Mutating a nanobody against a Bacteroides cyclic nucleotide-binding domain protein

The target is a cyclic nucleotide-binding domain protein from Bacteroides, possibly one domain of it: MNKSNMENIIKGIRQYYPVSDSSLEVLFSYMKKMELPKKHLLIHGGVLDRHVYFIEKGFCRSYCLRDGEEITIWFSREGDITFAMKDLYHNQPGYEYVELLEDCELYAIRIEDLNQIYETNIEIANWGRVIHQECL

The starting binder is a nanobody: DVQLVESGGGLVQPGGSLRLSCAASGDFFRINLMGWYRQAPGKQRELVATISRRGRADYADSVKGRFTISRDNAKNTVYLQMNSLRPEDTAVYYCNAIVRLRDGDFTDYWGQGTLVTVSS

This is the structural model for those sequences.
């Protein structure tokens, strides 16, 4: 795992909890790197996704559809995470679409893997508690 | 329902400044995101800036460094400080609020708009 390629993600994590290098290495070992172009639709409303995405480079928005119109509900940038709320919290398809507004470098982790890390790594579990409280 | 009332539009010369205000009233509990969009004649409505409940701001590229969005939580009011105005900033500016519903879905509310004209 090359932490020099993930400086924005590390900064984003550490603004919420002082996660050690060894705990970061555990978290990163489950991640898959993705390089995706502007306008790519990362998450589709109504479709189960089961991932959390960490943004190293780029910019994206979350939107939902109401009466056929897009409602932009959030923006995410370097150091942020993005996901669909019902997907994460209820294992159900969410309402959110996530669209890349720039070419992005993302790191994806399966929600199942993240939950398993929470059970075995106290620092990552505390980070999760803090970040999810901030999102709710 | 949420009602949004914009103010502060007007006529200004290039290089000038204006400050827009958007006051939210009614059932503004659970407003997740507020922002400004603009629509020039013959163009689609476009994002200008947003600000979250926690104060995080995001800007369209065309206004970065010139516009600043801010929020007064006590007054439930959002401001858009527009500096170094250009003729291409001429548009009707609309305030927008995103409200999260009980089932986890979202809806939005819009103000009536305030006209900003930048001309010499």
């Amino acid at each position: 795992m090359n932490k020099s390629n993930m400086e924005n993600i590390i900064k984003g994590i550490r603004q919420y909890y002082p996660v050690s290098d060894s705990s970061l290495e555990v978290l990163f070992s489950y991640m898959k790197k993705m390089e995706l172009p502007k306008k790519h639709l990362l998450i589709h409303g109504g479709v189960l996704d089961r991932h959390v995405y960490f943004i190293e480079k780029g910019f994206c928005r979350s939107y939902c559809l109401r009466d056929g119109e897009e409602i932009t509900i959030w923006f995410s940038r370097e150091g942020d995470i993005t996901f669909a709320m019902k997907d994460l919290y209820h294992n159900q398809p969410g309402y959110e679409y996530v669209e890349l507004l720039e070419d992005c470098e993302l790191y994806a982790i399966r929600i199942e893997d993240l939950n398993q890390i929470y059970e075995t790594n106290i620092e990552i579990a505390n980070w999760g508690r803090v970040i999810h409280q901030e999102c709710l | 329902d949420v009602q949004l009332v914009e103010s502060g539009g007007g006529l200004v010369q290039p290089g000038g400044s204006l400050r827009l205000s958007c006051a939210a009233s009614g059932d503004f509990f659970r407003i997740n995101l507020m922002g400004w969009y603009r629509q020039a004649p013959g163009k689609q409505r476009e994002l200008v800036a947003t600000i979250s409940r926690r104060g995080r701001a995001d800007y369209a590229d065309s206004v970065k460094g010139r516009f600043t969005i801010s929020r007064d939580n006590a007054k439930n009011t959002v401001y858009l400080q527009m500096n170094s105005l250009r003729p291409e900033d001429t548009a009707v500016y609309y305030c927008n609020a995103i409200v999260r519903l009980r089932d986890g879905d979202f809806t939005d509310y819009w103000g009536q708009g305030t006209l900003v004209t930048v001309s010499s």

The site centers on the target's strand residues Ile71 to Phe75, with Phe59, Arg66, Arg77 and Asp80 nearby. The nanobody meets it with its three binding loops (CDR1 to CDR3) and part of its framework. Numbering runs sequentially along each chain, without an antibody scheme. All structures and changes in binding here come from computation, not experiment.

The first candidate carries D58I in CDR2, where Asp58 forms a salt bridge with target Arg77. Predicted affinity rises, and this becomes the running best. Ile58 lies against target Phe59 and Phe75, suggesting that a medium-sized nonpolar side chain on these rings is worth more than the charge pair.

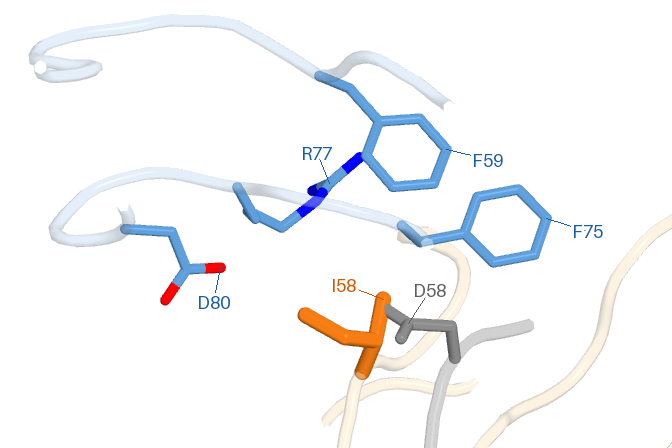
D58I is shown with the old side chain gray, the new one orange, and target Phe59, Phe75, Arg77 and Asp80 blue. Dashes in these pictures mark polar contacts in a single prediction; the description keeps to bonds found in a majority of the models.

Next, Y59E in CDR2 is paired with F106W in CDR3. Binder Tyr59 grazes target Arg77, and Phe106 rests on target Ile73. Predicted affinity falls. Glu59 finds no lasting contact, while Trp106 touches target Cys64, Arg66 and Ile73 in a shifted pose. Either mutation could be responsible, and neither is kept.

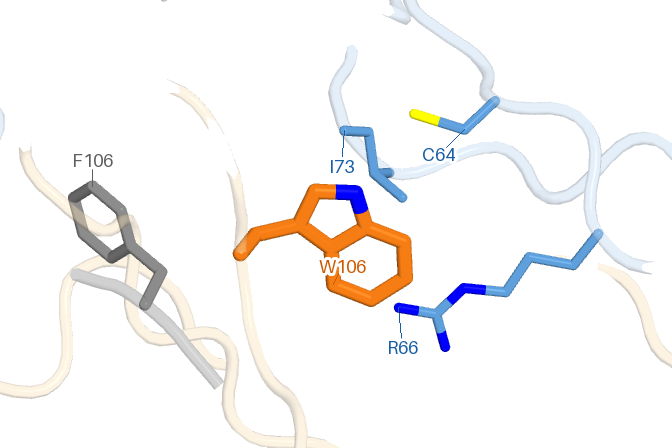
F106W is shown by target Cys64, Arg66 and Ile73, with the old binder overlaid on the new pose.

D108I replaces a CDR3 aspartate that touches target Ile71. The mutation lowers predicted affinity and is dropped. Ile108 contacts target Arg66 and Ile71, but the nanobody moves, taking its Leu47 off target Phe59 and Phe75 and its Ser52 off target Trp74. These losses may outweigh the gains.

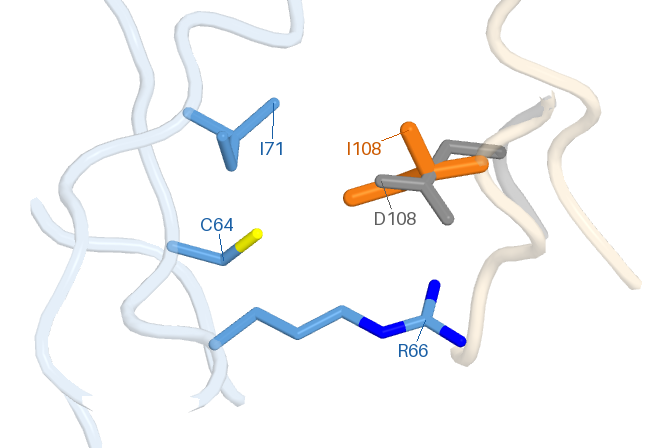
D108I is overlaid beside target Cys64, Arg66 and Ile71.

Another candidate combines A57T and D108E. Ala57 in CDR2 has no stable target contact, and Asp108 touches target Ile71. Predicted affinity rises, so both enter the running best. Thr57 makes no lasting contact either, and Glu108 stays on Ile71. The contacts do not explain the gain or show which mutation supplies it.

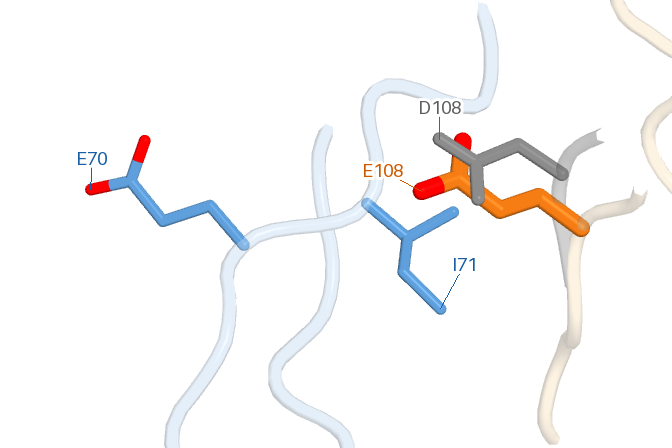
D108E is shown with target Glu70 and Ile71.

T50Y alters a CDR2 threonine that sits against target Phe75. Predicted affinity falls sharply, and Thr50 stays. The mutant cannot be placed reliably on the target, perhaps because there is no room for a ring here.

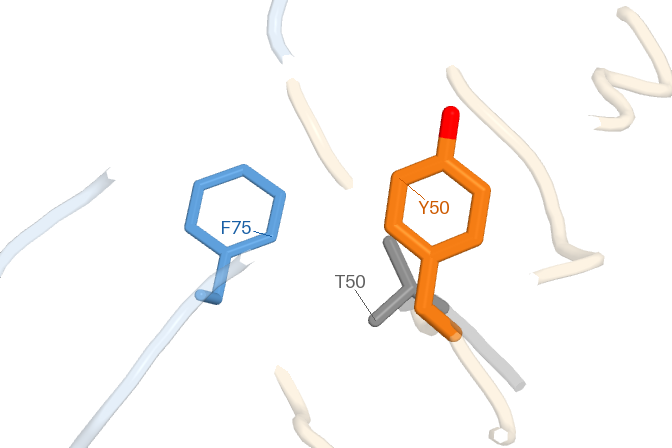
T50Y is shown with target Phe75.

R56Y changes CDR2's Arg56, which lies on target Trp74, hydrogen-bonds to the Phe75 backbone and forms a salt bridge with Asp80. The result is a fall in predicted affinity. In an altered pose, Tyr56 touches target Phe59, Phe75, Ser76 and Arg77 and hydrogen-bonds to Asp80. This broader contact apparently cannot replace the interactions of the arginine, which is retained.

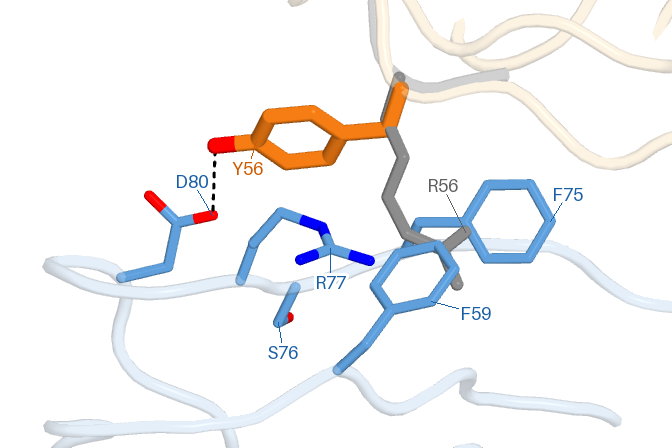
R56Y is overlaid among target Phe59, Phe75, Ser76, Arg77 and Asp80.

The same arginine changes in R56E, alongside L101E in CDR3, where binder Leu101 brushes target Arg66. Predicted affinity falls, and the pair is discarded. The pose shifts, and Glu56 pairs with target Arg77 but sits near the negative Asp80, while Glu101 holds no contact. Trading attraction to Asp80 for repulsion is a plausible cost, though L101E may contribute.

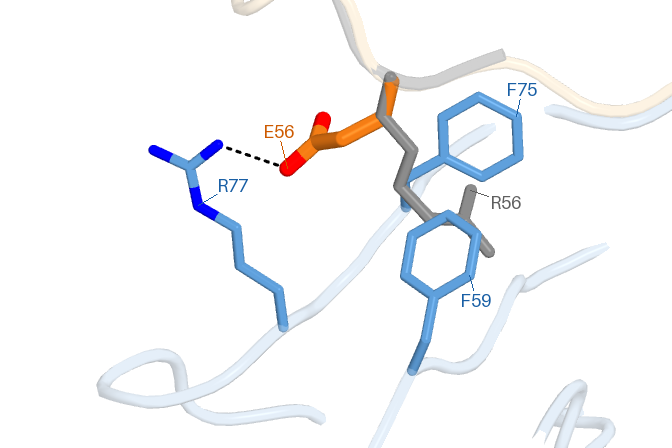
R56E is overlaid beside target Phe59, Phe75 and Arg77.

I98S shortens a CDR3 side chain that rests on target Ile73. Predicted affinity is essentially unchanged, and the running best keeps Ile98. Ser98 only skims target Ile71, Thr72 and Ile73, while binder Asn32 gains a hydrogen bond to the Ile73 backbone. That bond may compensate, or the isoleucine may contribute little.

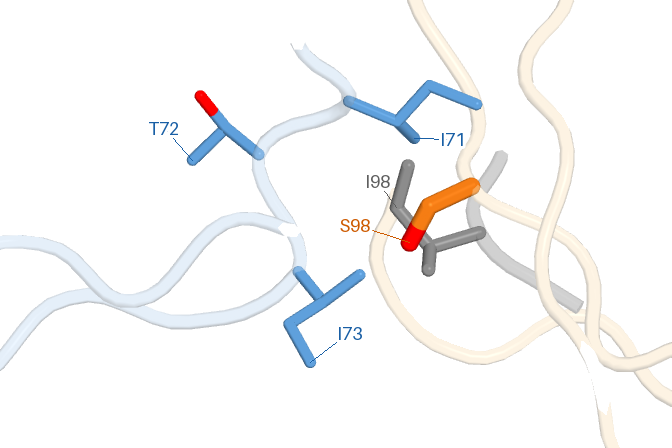
I98S is shown with target Ile71, Thr72 and Ile73.

I58N and F106Y come together, replacing the isoleucine on target Phe59 and Phe75 and the phenylalanine on target Ile73. Predicted affinity falls, so neither is carried forward. With the nanobody repositioned, Asn58 hydrogen-bonds to the target backbone at Phe75, and Tyr106 does so at Leu65 and Arg66. Such bonds must displace water and may not repay the lost nonpolar packing, but the two mutations' effects cannot be separated.

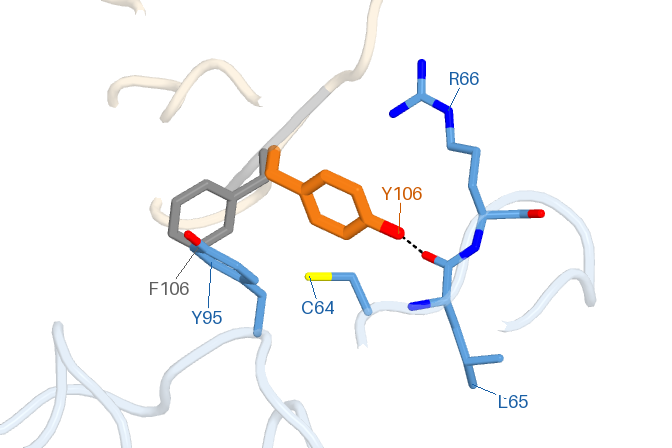
F106Y is overlaid near target Cys64, Leu65, Arg66 and Tyr95.

In CDR3, R100F and L101I change residues that lightly touch target Met85 and Arg66, respectively. This candidate falls below the running best in predicted affinity and is set aside. Phe100 meets target Ile73, Trp74, Met85 and Leu136, Ile101 has no steady partner, and the pose changes. The new contacts leave the decline unexplained.

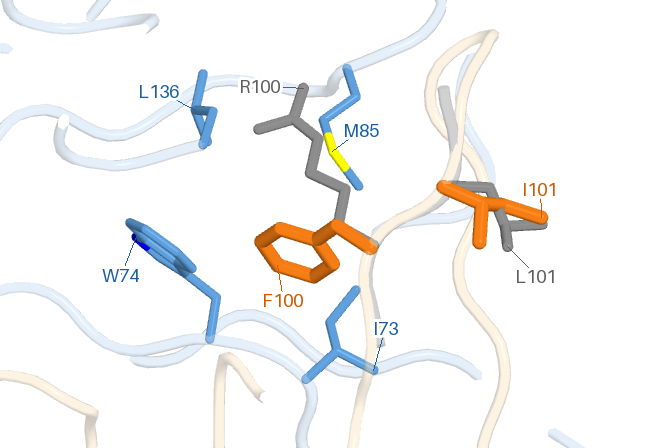
R100F and L101I are overlaid with target Ile73, Trp74, Met85 and Leu136.

L33Y replaces the CDR1 leucine lying against target Trp74. A steep fall in predicted affinity follows, and Leu33 remains. No dependable pose emerges, so one can only infer that tyrosine is too bulky or polar for this spot.

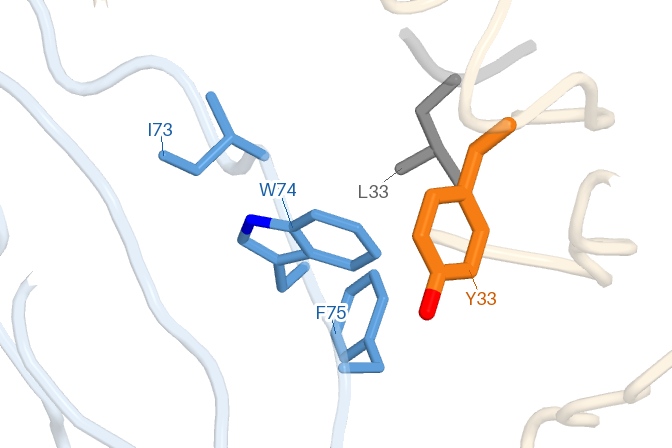
L33Y is shown with target Ile73, Trp74 and Phe75.

The next candidate carries R54Y and I98Y. Arg54 in CDR2 contacts target Glu134, and Ile98 contacts target Ile73. Predicted affinity falls greatly, and both are rejected. The binding arrangement becomes uncertain. Either ring might crowd the interface, or the positive charge near Glu134 might be missed.

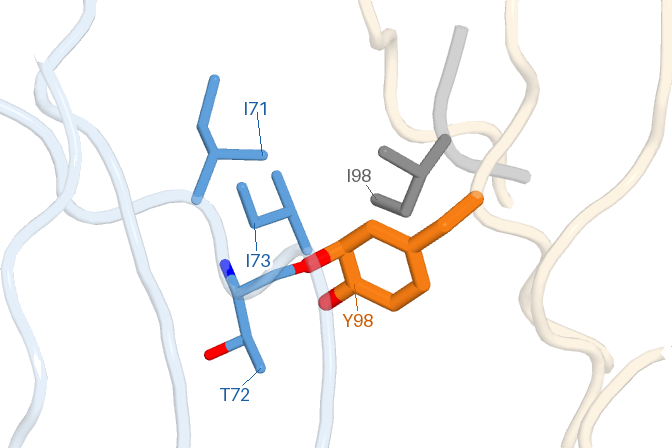
I98Y is shown with target Ile71, Thr72 and Ile73.

G104V adds a side chain at a CDR3 glycine with no consistent target contact. Predicted affinity holds about level, leaving the running best as it is. Val104 merely grazes target Arg66 and probably buries too little surface to matter.

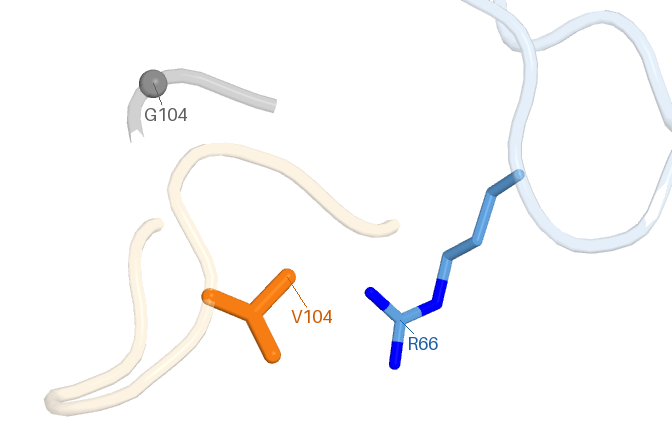
G104V is overlaid beside target Arg66.

I58F exchanges the isoleucine on target Phe59 and Phe75 for an aromatic residue. Predicted affinity falls by a wide margin, and Ile58 is kept. Phe58 touches both rings and the target's Leu101, but the nanobody shifts, its Leu33 and Ser52 leaving target Trp74 and its Leu47 leaving Phe75. The larger side chain seems to fit only at its neighbors' expense.

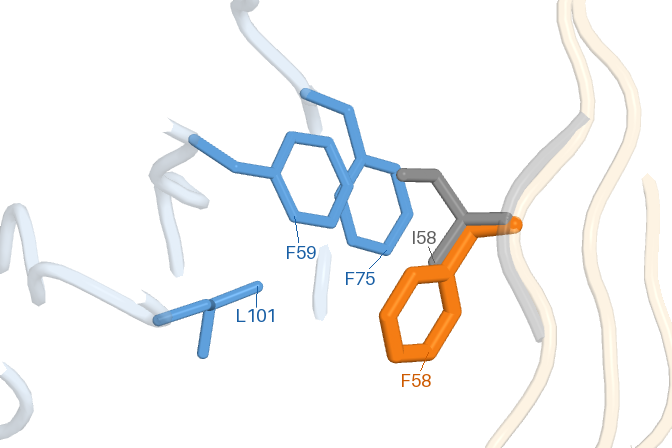
I58F is overlaid with target Phe59, Phe75 and Leu101.

G104M returns to the CDR3 glycine that lacks a steady partner. Predicted affinity rises, making this the running best. Met104 reaches the target's helical residues Met85, Lys86, Tyr89 and His90, and binder Asp103 gains a salt bridge to Lys86 and a hydrogen bond to target Tyr95. Long, flexible methionine probably spans a distance that valine cannot.

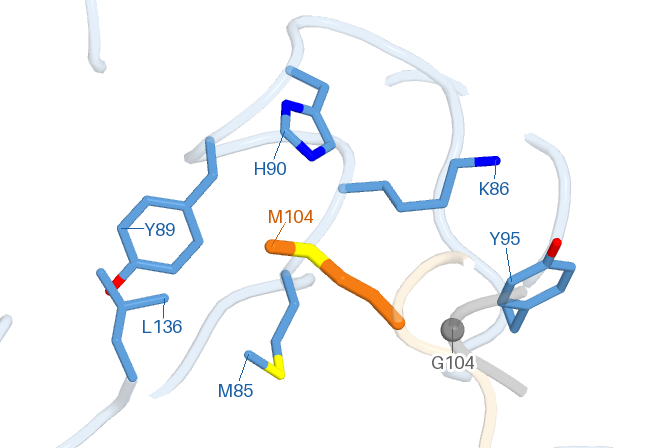
G104M is shown with target Met85, Lys86, Tyr89, His90, Tyr95 and Leu136.

The best design overall carries A57T, D58I, G104M and D108E, with a confidently modelled interface and predicted affinity far above that of the start: DVQLVESGGGLVQPGGSLRLSCAASGDFFRINLMGWYRQAPGKQRELVATISRRGRTIYADSVKGRFTISRDNAKNTVYLQMNSLRPEDTAVYYCNAIVRLRDMDFTEYWGQGTLVTVSS

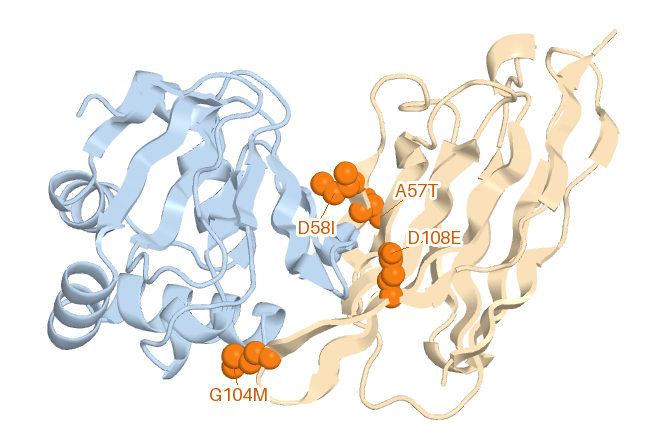
The final complex shows the target in pale blue and the binder in pale orange, with mutated side chains as orange spheres.

The predictions favor a binder that covers the target's Phe59, Trp74 and Phe75 with modestly sized side chains: Leu33, Leu47, Thr50, Ser52 and Ile58. At the edge of this patch, they favor arginine at binder position 56, paired with target Asp80. In CDR3 they favor a long, flexible, nonpolar residue at 104 to reach the helix, while retaining Asp103 and Asp105 opposite target Lys86 and Arg66, phenylalanine at 106 and an acidic residue at 108. They disfavor aromatic replacements at binder positions 33, 50 and 58, and mutations that add local contacts while pulling the nanobody off its packing against Trp74 and Phe75.